# Reading an antibody interface on the USP20 DUSP domain

A lysine at the end of a helix marks this site on the DUSP domain of ubiquitin carboxyl-terminal hydrolase 20 from Pongo abelii. Both chains of the starting antibody Fv reach it, beside a hydrophobic patch ringed by charges. The structures and binding effects here are all computed, not measured.

Target: ALAKRRRIEIDTFIKLNKAFQAEESPGIIYCISMQWFREWEAFVKGKDNEPPGPIDNSRIAQVKGSGHVQLKQGADYGQISEETWTYLNSLYGGGPEIAIRQSV

Starting Fv: VH: QVQLQQSGPRLVRPSQTLSLTCAISGDSVSSSNAEWSWIRQSPSRGLEWLGRTSYYSSWDDDYAVSVKSRITVNPDTSRNQFTLQLNSVTPEDTALYYCARTPDNPFLTLGEFAYWGQGTLVTVSS VL: QSALTQPASVSGSPGQSITISCTGTSSDVEDYLYVSWYQQHPDKAPKVLLYEDSKRASGVSSRFSGSKSGNTASLTISGLQAEDQADYHCSSYVVGGTWVFGGGTKLTVL

H: and L: mark heavy- and light-chain residues, and target residues have no prefix. Numbering is sequential along each chain. Each design is compared with its parent, the best design so far.

Initially, CDR-H3 lays H:F107 and H:L108 on the patch around F13, while H:T109 and L:G96 hydrogen-bond to that lysine, K45.

## Design 1

With H:S57D + H:T102D + H:T109S + L:K55Y, predicted binding gets worse. H:D57 gains a salt bridge to R38, L:Y55 meets K18, and H:D102 has no steady partner. However, H:S109 keeps only the threonine's backbone bond to K45, and H:P106 loses its bond to R38. Looser anchoring of CDR-H3 may outweigh the gains.

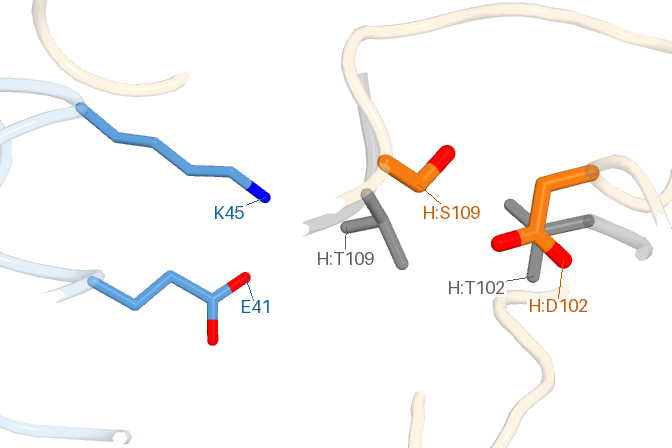
H:T109S and H:T102D with E41 and K45, showing old side chains in gray, new ones in orange and target residues in blue. Only one of the repeated predictions is pictured each time, with dashes for its possible hydrogen bonds; some don't hold up in repeat predictions, and the text doesn't count them.

## Design 2

H:Y56Q + L:Y34R + L:Y93E + L:V95Y is modelled as affinity-neutral, so the parent stays. L:R34 pairs with D11, L:E93 pairs with K45, L:Y95 reaches A3 and R6, and H:Q56 still rests against R38. But L:R34 gives up the tyrosine's contact with I14 and sits near the positive R7, so gains and costs may cancel.

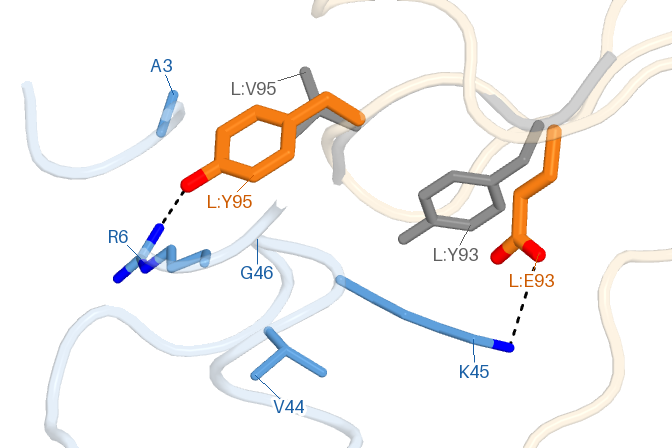
L:V95Y and L:Y93E with A3, R6, V44, K45 and G46.

## Design 3

Introducing H:S54Y + H:T109L sharply decreases predicted affinity. In CDR-H2, H:Y54 gains a hydrogen bond to K47 while H:Y56 picks up E41 and K45. H:L109 keeps its backbone bonds but has no hydroxyl to offer K45. These contacts do not explain so large a drop.

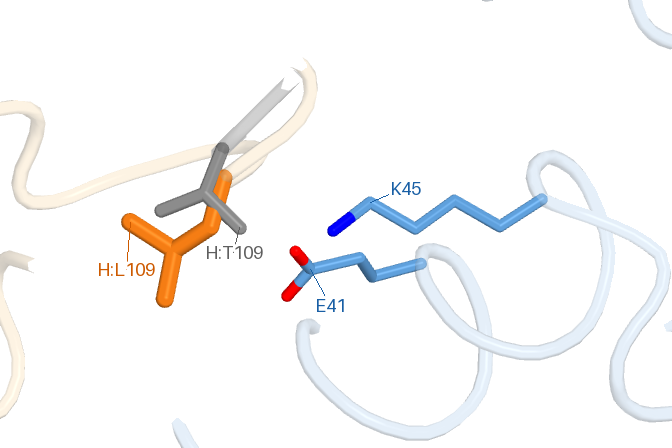
H:T109L with E41 and K45.

## Design 4

For H:V29I + H:A34V + H:T109L + L:K55E, the computed verdict is beneficial, and this becomes the parent. In CDR-L2, L:E55 forms a salt bridge with K18, and L:E52 joins it. Neither CDR-H1 substitution makes steady contact, and H:L109 retains a backbone bond to K45. Matching the charge of K18 is a plausible reason, though it is not tested alone.

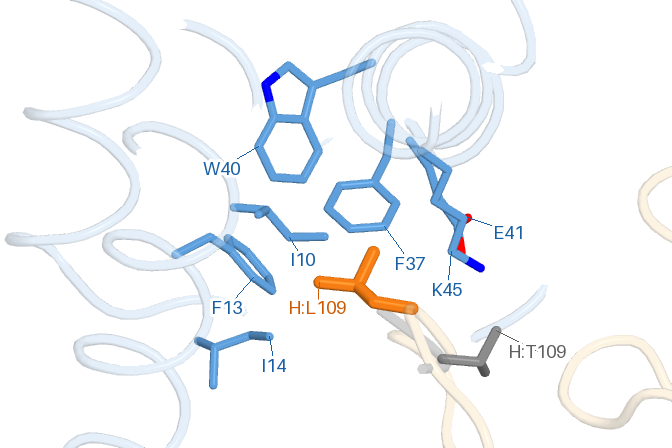
H:T109L with I10, F13, I14, F37, W40, E41 and K45.

## Design 5

In the H:W36Y + H:S54Y variant, the modelled interaction is preserved, and the parent stands. H:Y54 again hydrogen-bonds to K47, but H:D60 loses its salt bridge there, perhaps an even trade. Neither aromatic at H:36 engages the target.

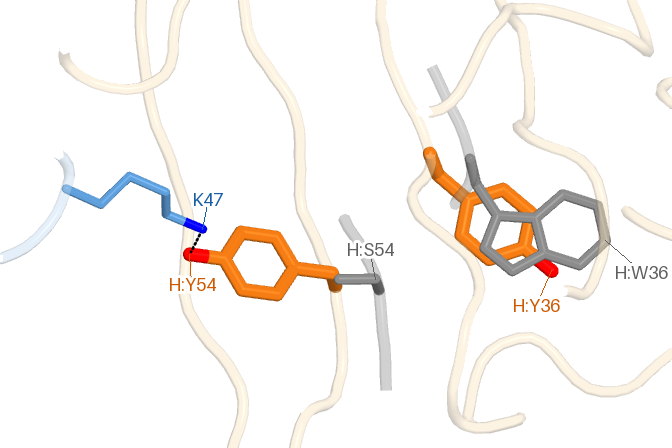
H:S54Y and H:W36Y with K47.

## Design 6

With H:W36Y + L:A57P, predicted binding stays about where it was, and neither is kept. Both positions lack steady target contacts. Elsewhere, CDR-H3 gains contact with M34, F37 and G74, possibly offset by L:E52 releasing K18.

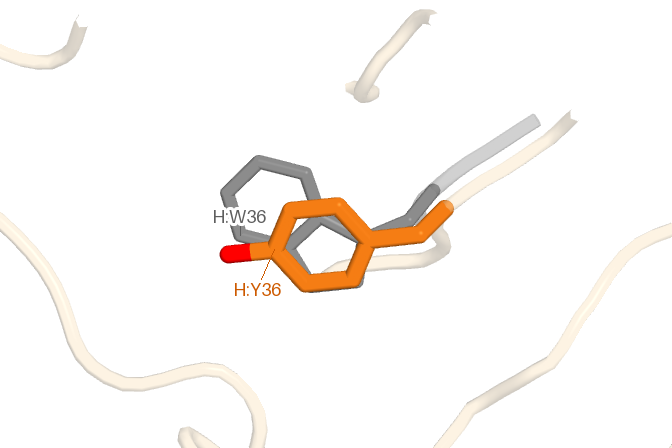
H:W36Y, with no target residue near enough to draw.

## Design 7

H:S54Y + H:S58R is predicted to enhance affinity, and both are carried forward. H:Y54 takes over from H:D60 at K47, while H:P106 and H:F107 settle against M34. The same exchange at K47 brings no gain in design 5, so H:R58, which has no steady target partner, may help indirectly.

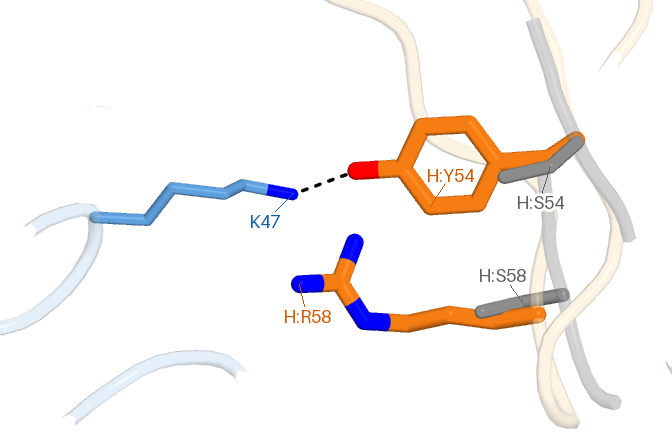
H:S54Y and H:S58R with K47.

## Design 8

For H:Y56F + H:P106W, the computed verdict is detrimental. H:F56 adds M34 and Q35 to its R38 contact, and H:W106 spreads across I32, M34, F37 and the strand from G78 to I80. Meanwhile H:F107 loses I32 and M34. The tryptophan seems to compete for surface its neighbour already covers.

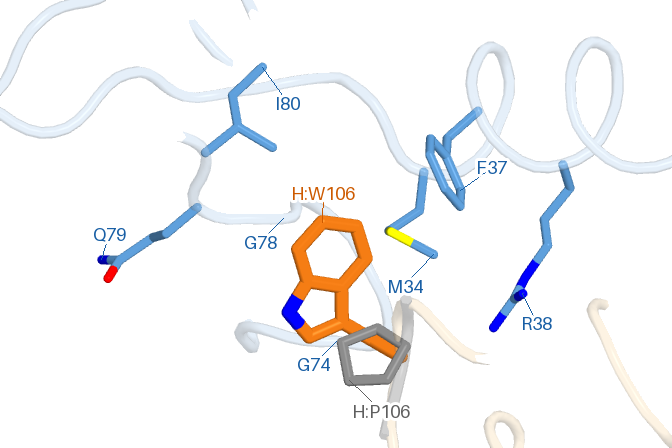
H:P106W with M34, F37, R38, G74 and G78 to I80.

## Design 9

In the H:W36Y + L:W99V variant, the predicted interaction holds level, leaving the parent in place. Neither position engages the target before or after. H:L108 gains I10 and F13 while H:N33 loses hydrogen bonds to R38 and G74, shifts that may balance.

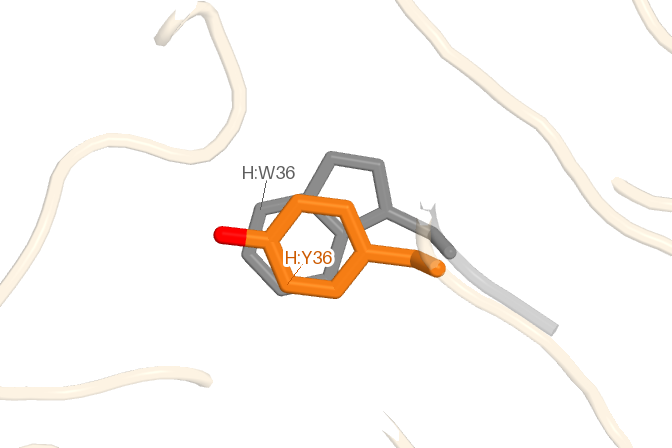
H:W36Y, with no target residue within drawing range.

## Design 10

With H:Y56D + H:P106W + L:E55K + L:G96Q, predicted binding gets far worse. H:D56 gains a salt bridge to R38, and L:Q96 keeps the backbone bond to K45. But H:F107 again cedes I32 and M34 to the tryptophan, and reversing the charge at L:55 breaks its bridge to K18. The penalties may add up.

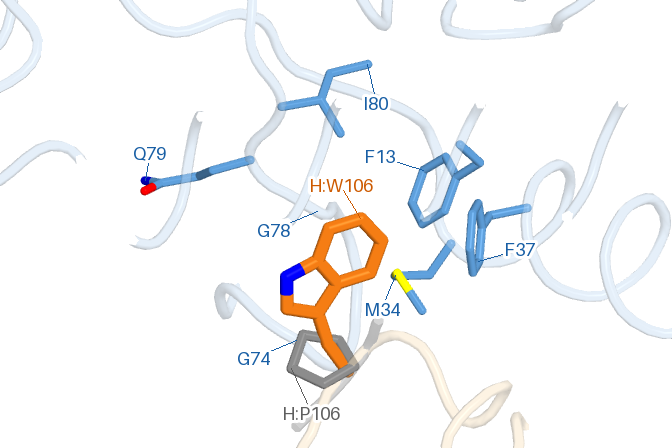
H:P106W with F13, M34, F37, G74 and G78 to I80.

## Design 11

Introducing H:S57G + L:W99V slightly increases predicted affinity, giving a new parent. Neither position, in CDR-H2 and CDR-L3 respectively, holds a target contact. H:L108 gains I10, F13 and I14 as H:L109 withdraws from I10, F13 and F37. A small reseating of CDR-H3 is possible, but the contacts give no clear cause.

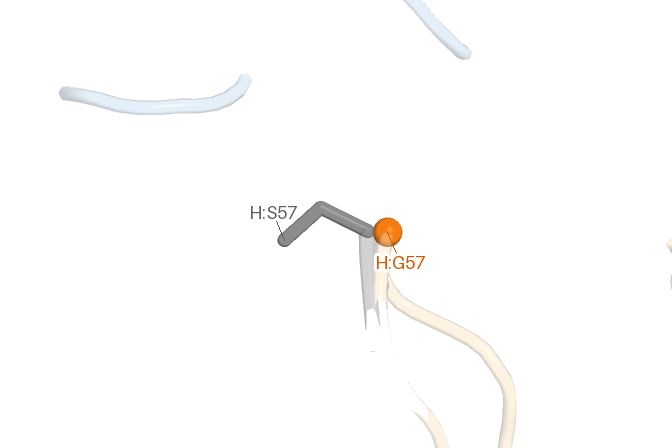
H:S57G, with no target residue close enough to show.

## Design 12

For H:F107I + H:L108I, the computed verdict is unfavourable. The phenylalanine spans F13, I32, M34, F37, G78 and I80, whereas H:I107 reaches only F13 and F37. H:I108 loses I14 and the backbone bond to E41. Both remain hydrophobic, which suggests that reach and shape matter on this patch.

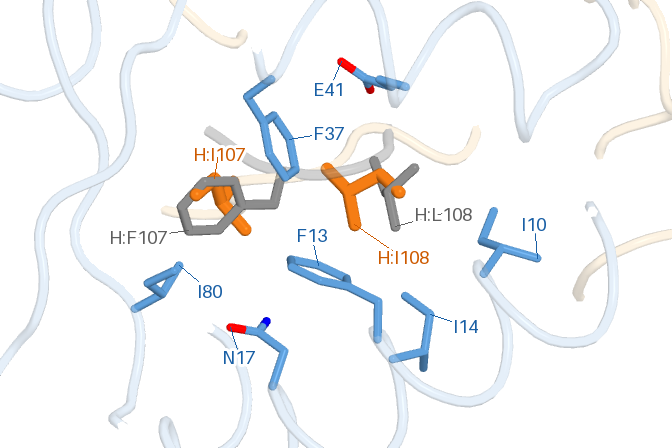
H:F107I and H:L108I with I10, F13, I14, F37, E41 and I80.

## Design 13

In the H:Y56F + H:P106I + H:F107I + L:Y93W variant, the modelled interaction is weakened. H:F56 keeps R38, and L:W93 adds K47 to its K45 contact. H:I106 loses the backbone bond to R38, and H:I107 falls short of I32, G78 and I80. These CDR-H3 losses are the likelier cause.

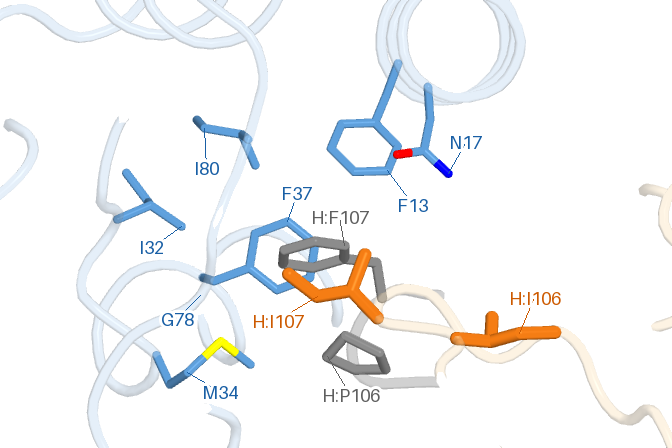
H:F107I and H:P106I with F13, I32, M34, F37, G78 and I80.

## Design 14

With L:D31Y + L:V95W, predicted binding is essentially unchanged, as is the parent. Where the valine only grazes K45 and G46, L:W95 covers them along with A3, R6 and V44. L:Y31 finds no steady partner. As in design 2, a larger aromatic footprint at this edge brings no evident benefit.

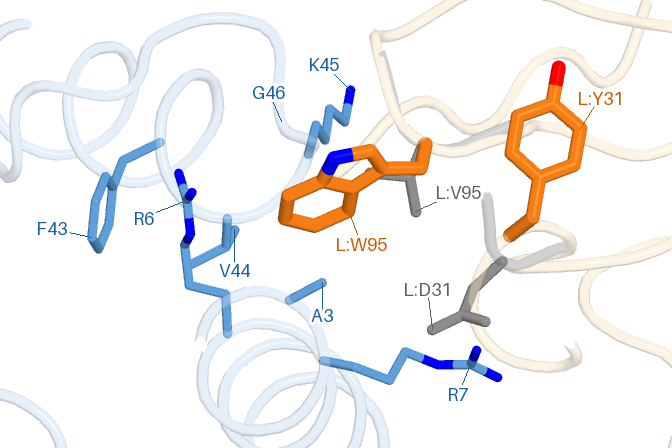
L:V95W and L:D31Y with A3, R6, V44, K45 and G46.

## Design 15

H:N33Q + H:L110Y is modelled as strongly affinity-reducing. H:Q33 loses the asparagine's contact with G74, and H:Y110 presses against I10 and K45, which the leucine only brushes. Both H:S32 and H:P106 lose their backbone bonds to R38, so the larger side chains may be displacing the heavy-chain loops.

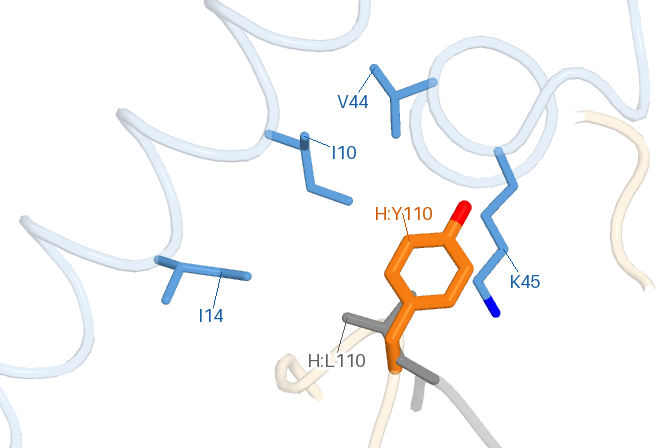
H:L110Y with I10, I14, V44 and K45.

## Design 16

Introducing H:P106I + H:F107I + H:L108I + L:E55Y decreases expected affinity. The isoleucines give up backbone bonds to R38 and E41 and contact with I14, I32 and I80. The neutral L:Y55 only skims Q21, and L:E52 also lets go of K18. Both the hydrophobic centre and the charged rim probably suffer.

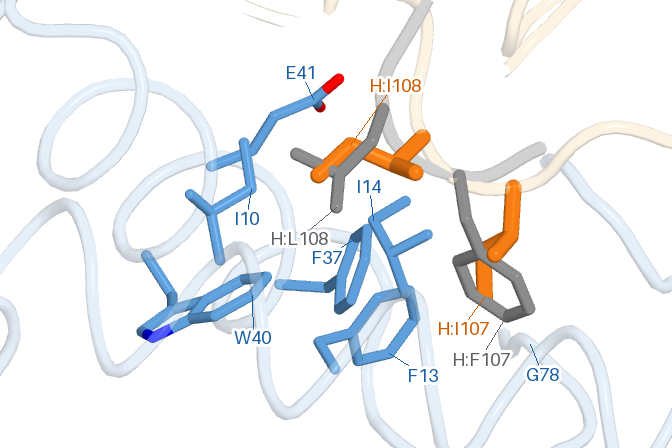
H:F107I and H:L108I with I10, F13, I14, F37, W40, E41 and G78.

## Design 17

For H:Y54E + L:E52Y + L:E55W + L:G97W, the computed verdict is detrimental. L:Y52 and L:W55 lie against I14, the latter also against K18, and L:W97 meets K45. The salt bridges to K18 are gone, however, and H:E54 loses the tyrosine's bond to K47. Aromatic contact apparently does not repay these polar losses.

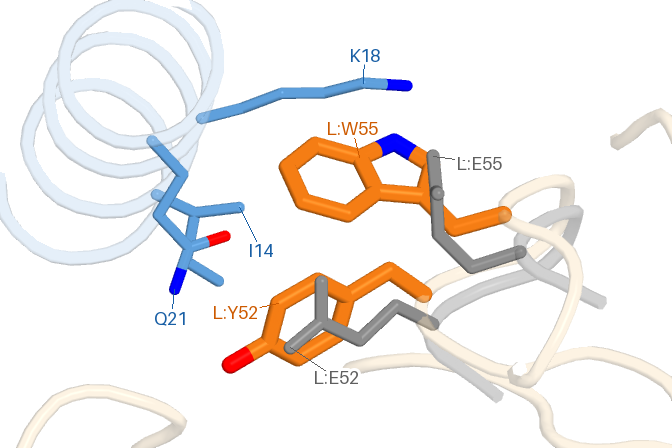
L:E55W and L:E52Y with I14, K18 and Q21.

## What the target wants

The best overall is design 11, predicted to bind far better than the start, with a confidently modelled interface. It carries H:V29I + H:A34V + H:S54Y + H:S57G + H:S58R + H:T109L + L:K55E + L:W99V.

Final Fv: VH: QVQLQQSGPRLVRPSQTLSLTCAISGDSISSSNVEWSWIRQSPSRGLEWLGRTYYYGRWDDDYAVSVKSRITVNPDTSRNQFTLQLNSVTPEDTALYYCARTPDNPFLLLGEFAYWGQGTLVTVSS VL: QSALTQPASVSGSPGQSITISCTGTSSDVEDYLYVSWYQQHPDKAPKVLLYEDSERASGVSSRFSGSKSGNTASLTISGLQAEDQADYHCSSYVVGGTVVFGGGTKLTVL

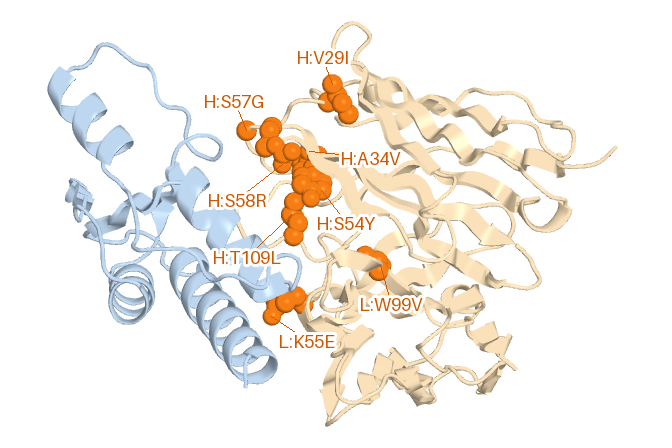
The final complex, with the target in pale blue, the binder in pale orange and side chains that differ from the start as orange spheres.

Because substitutions always come in groups here, preferences at single positions are inferences. At the centre, the predictions favor an aromatic H:F107 reaching from F13 to I80, and a leucine at H:108 against I10, F13, I14 and W40. Backbone hydrogen bonds frame this patch, from H:S32 and H:P106 to R38 and from H:L109 and L:G96 to K45.

At the rim, they favor acidic side chains at L:52 and L:55 facing K18. The best model also meets K47 with H:Y54 and H:D62, and keeps L:Y34 against D11 and I14.

The predictions argue against isoleucine at H:106 to H:108, tryptophan at H:106, enlarging H:33 and H:110 together, and removing the acids near K18. They favor preserving the fit of CDR-H3 and pairing the surrounding charges over simply covering more surface.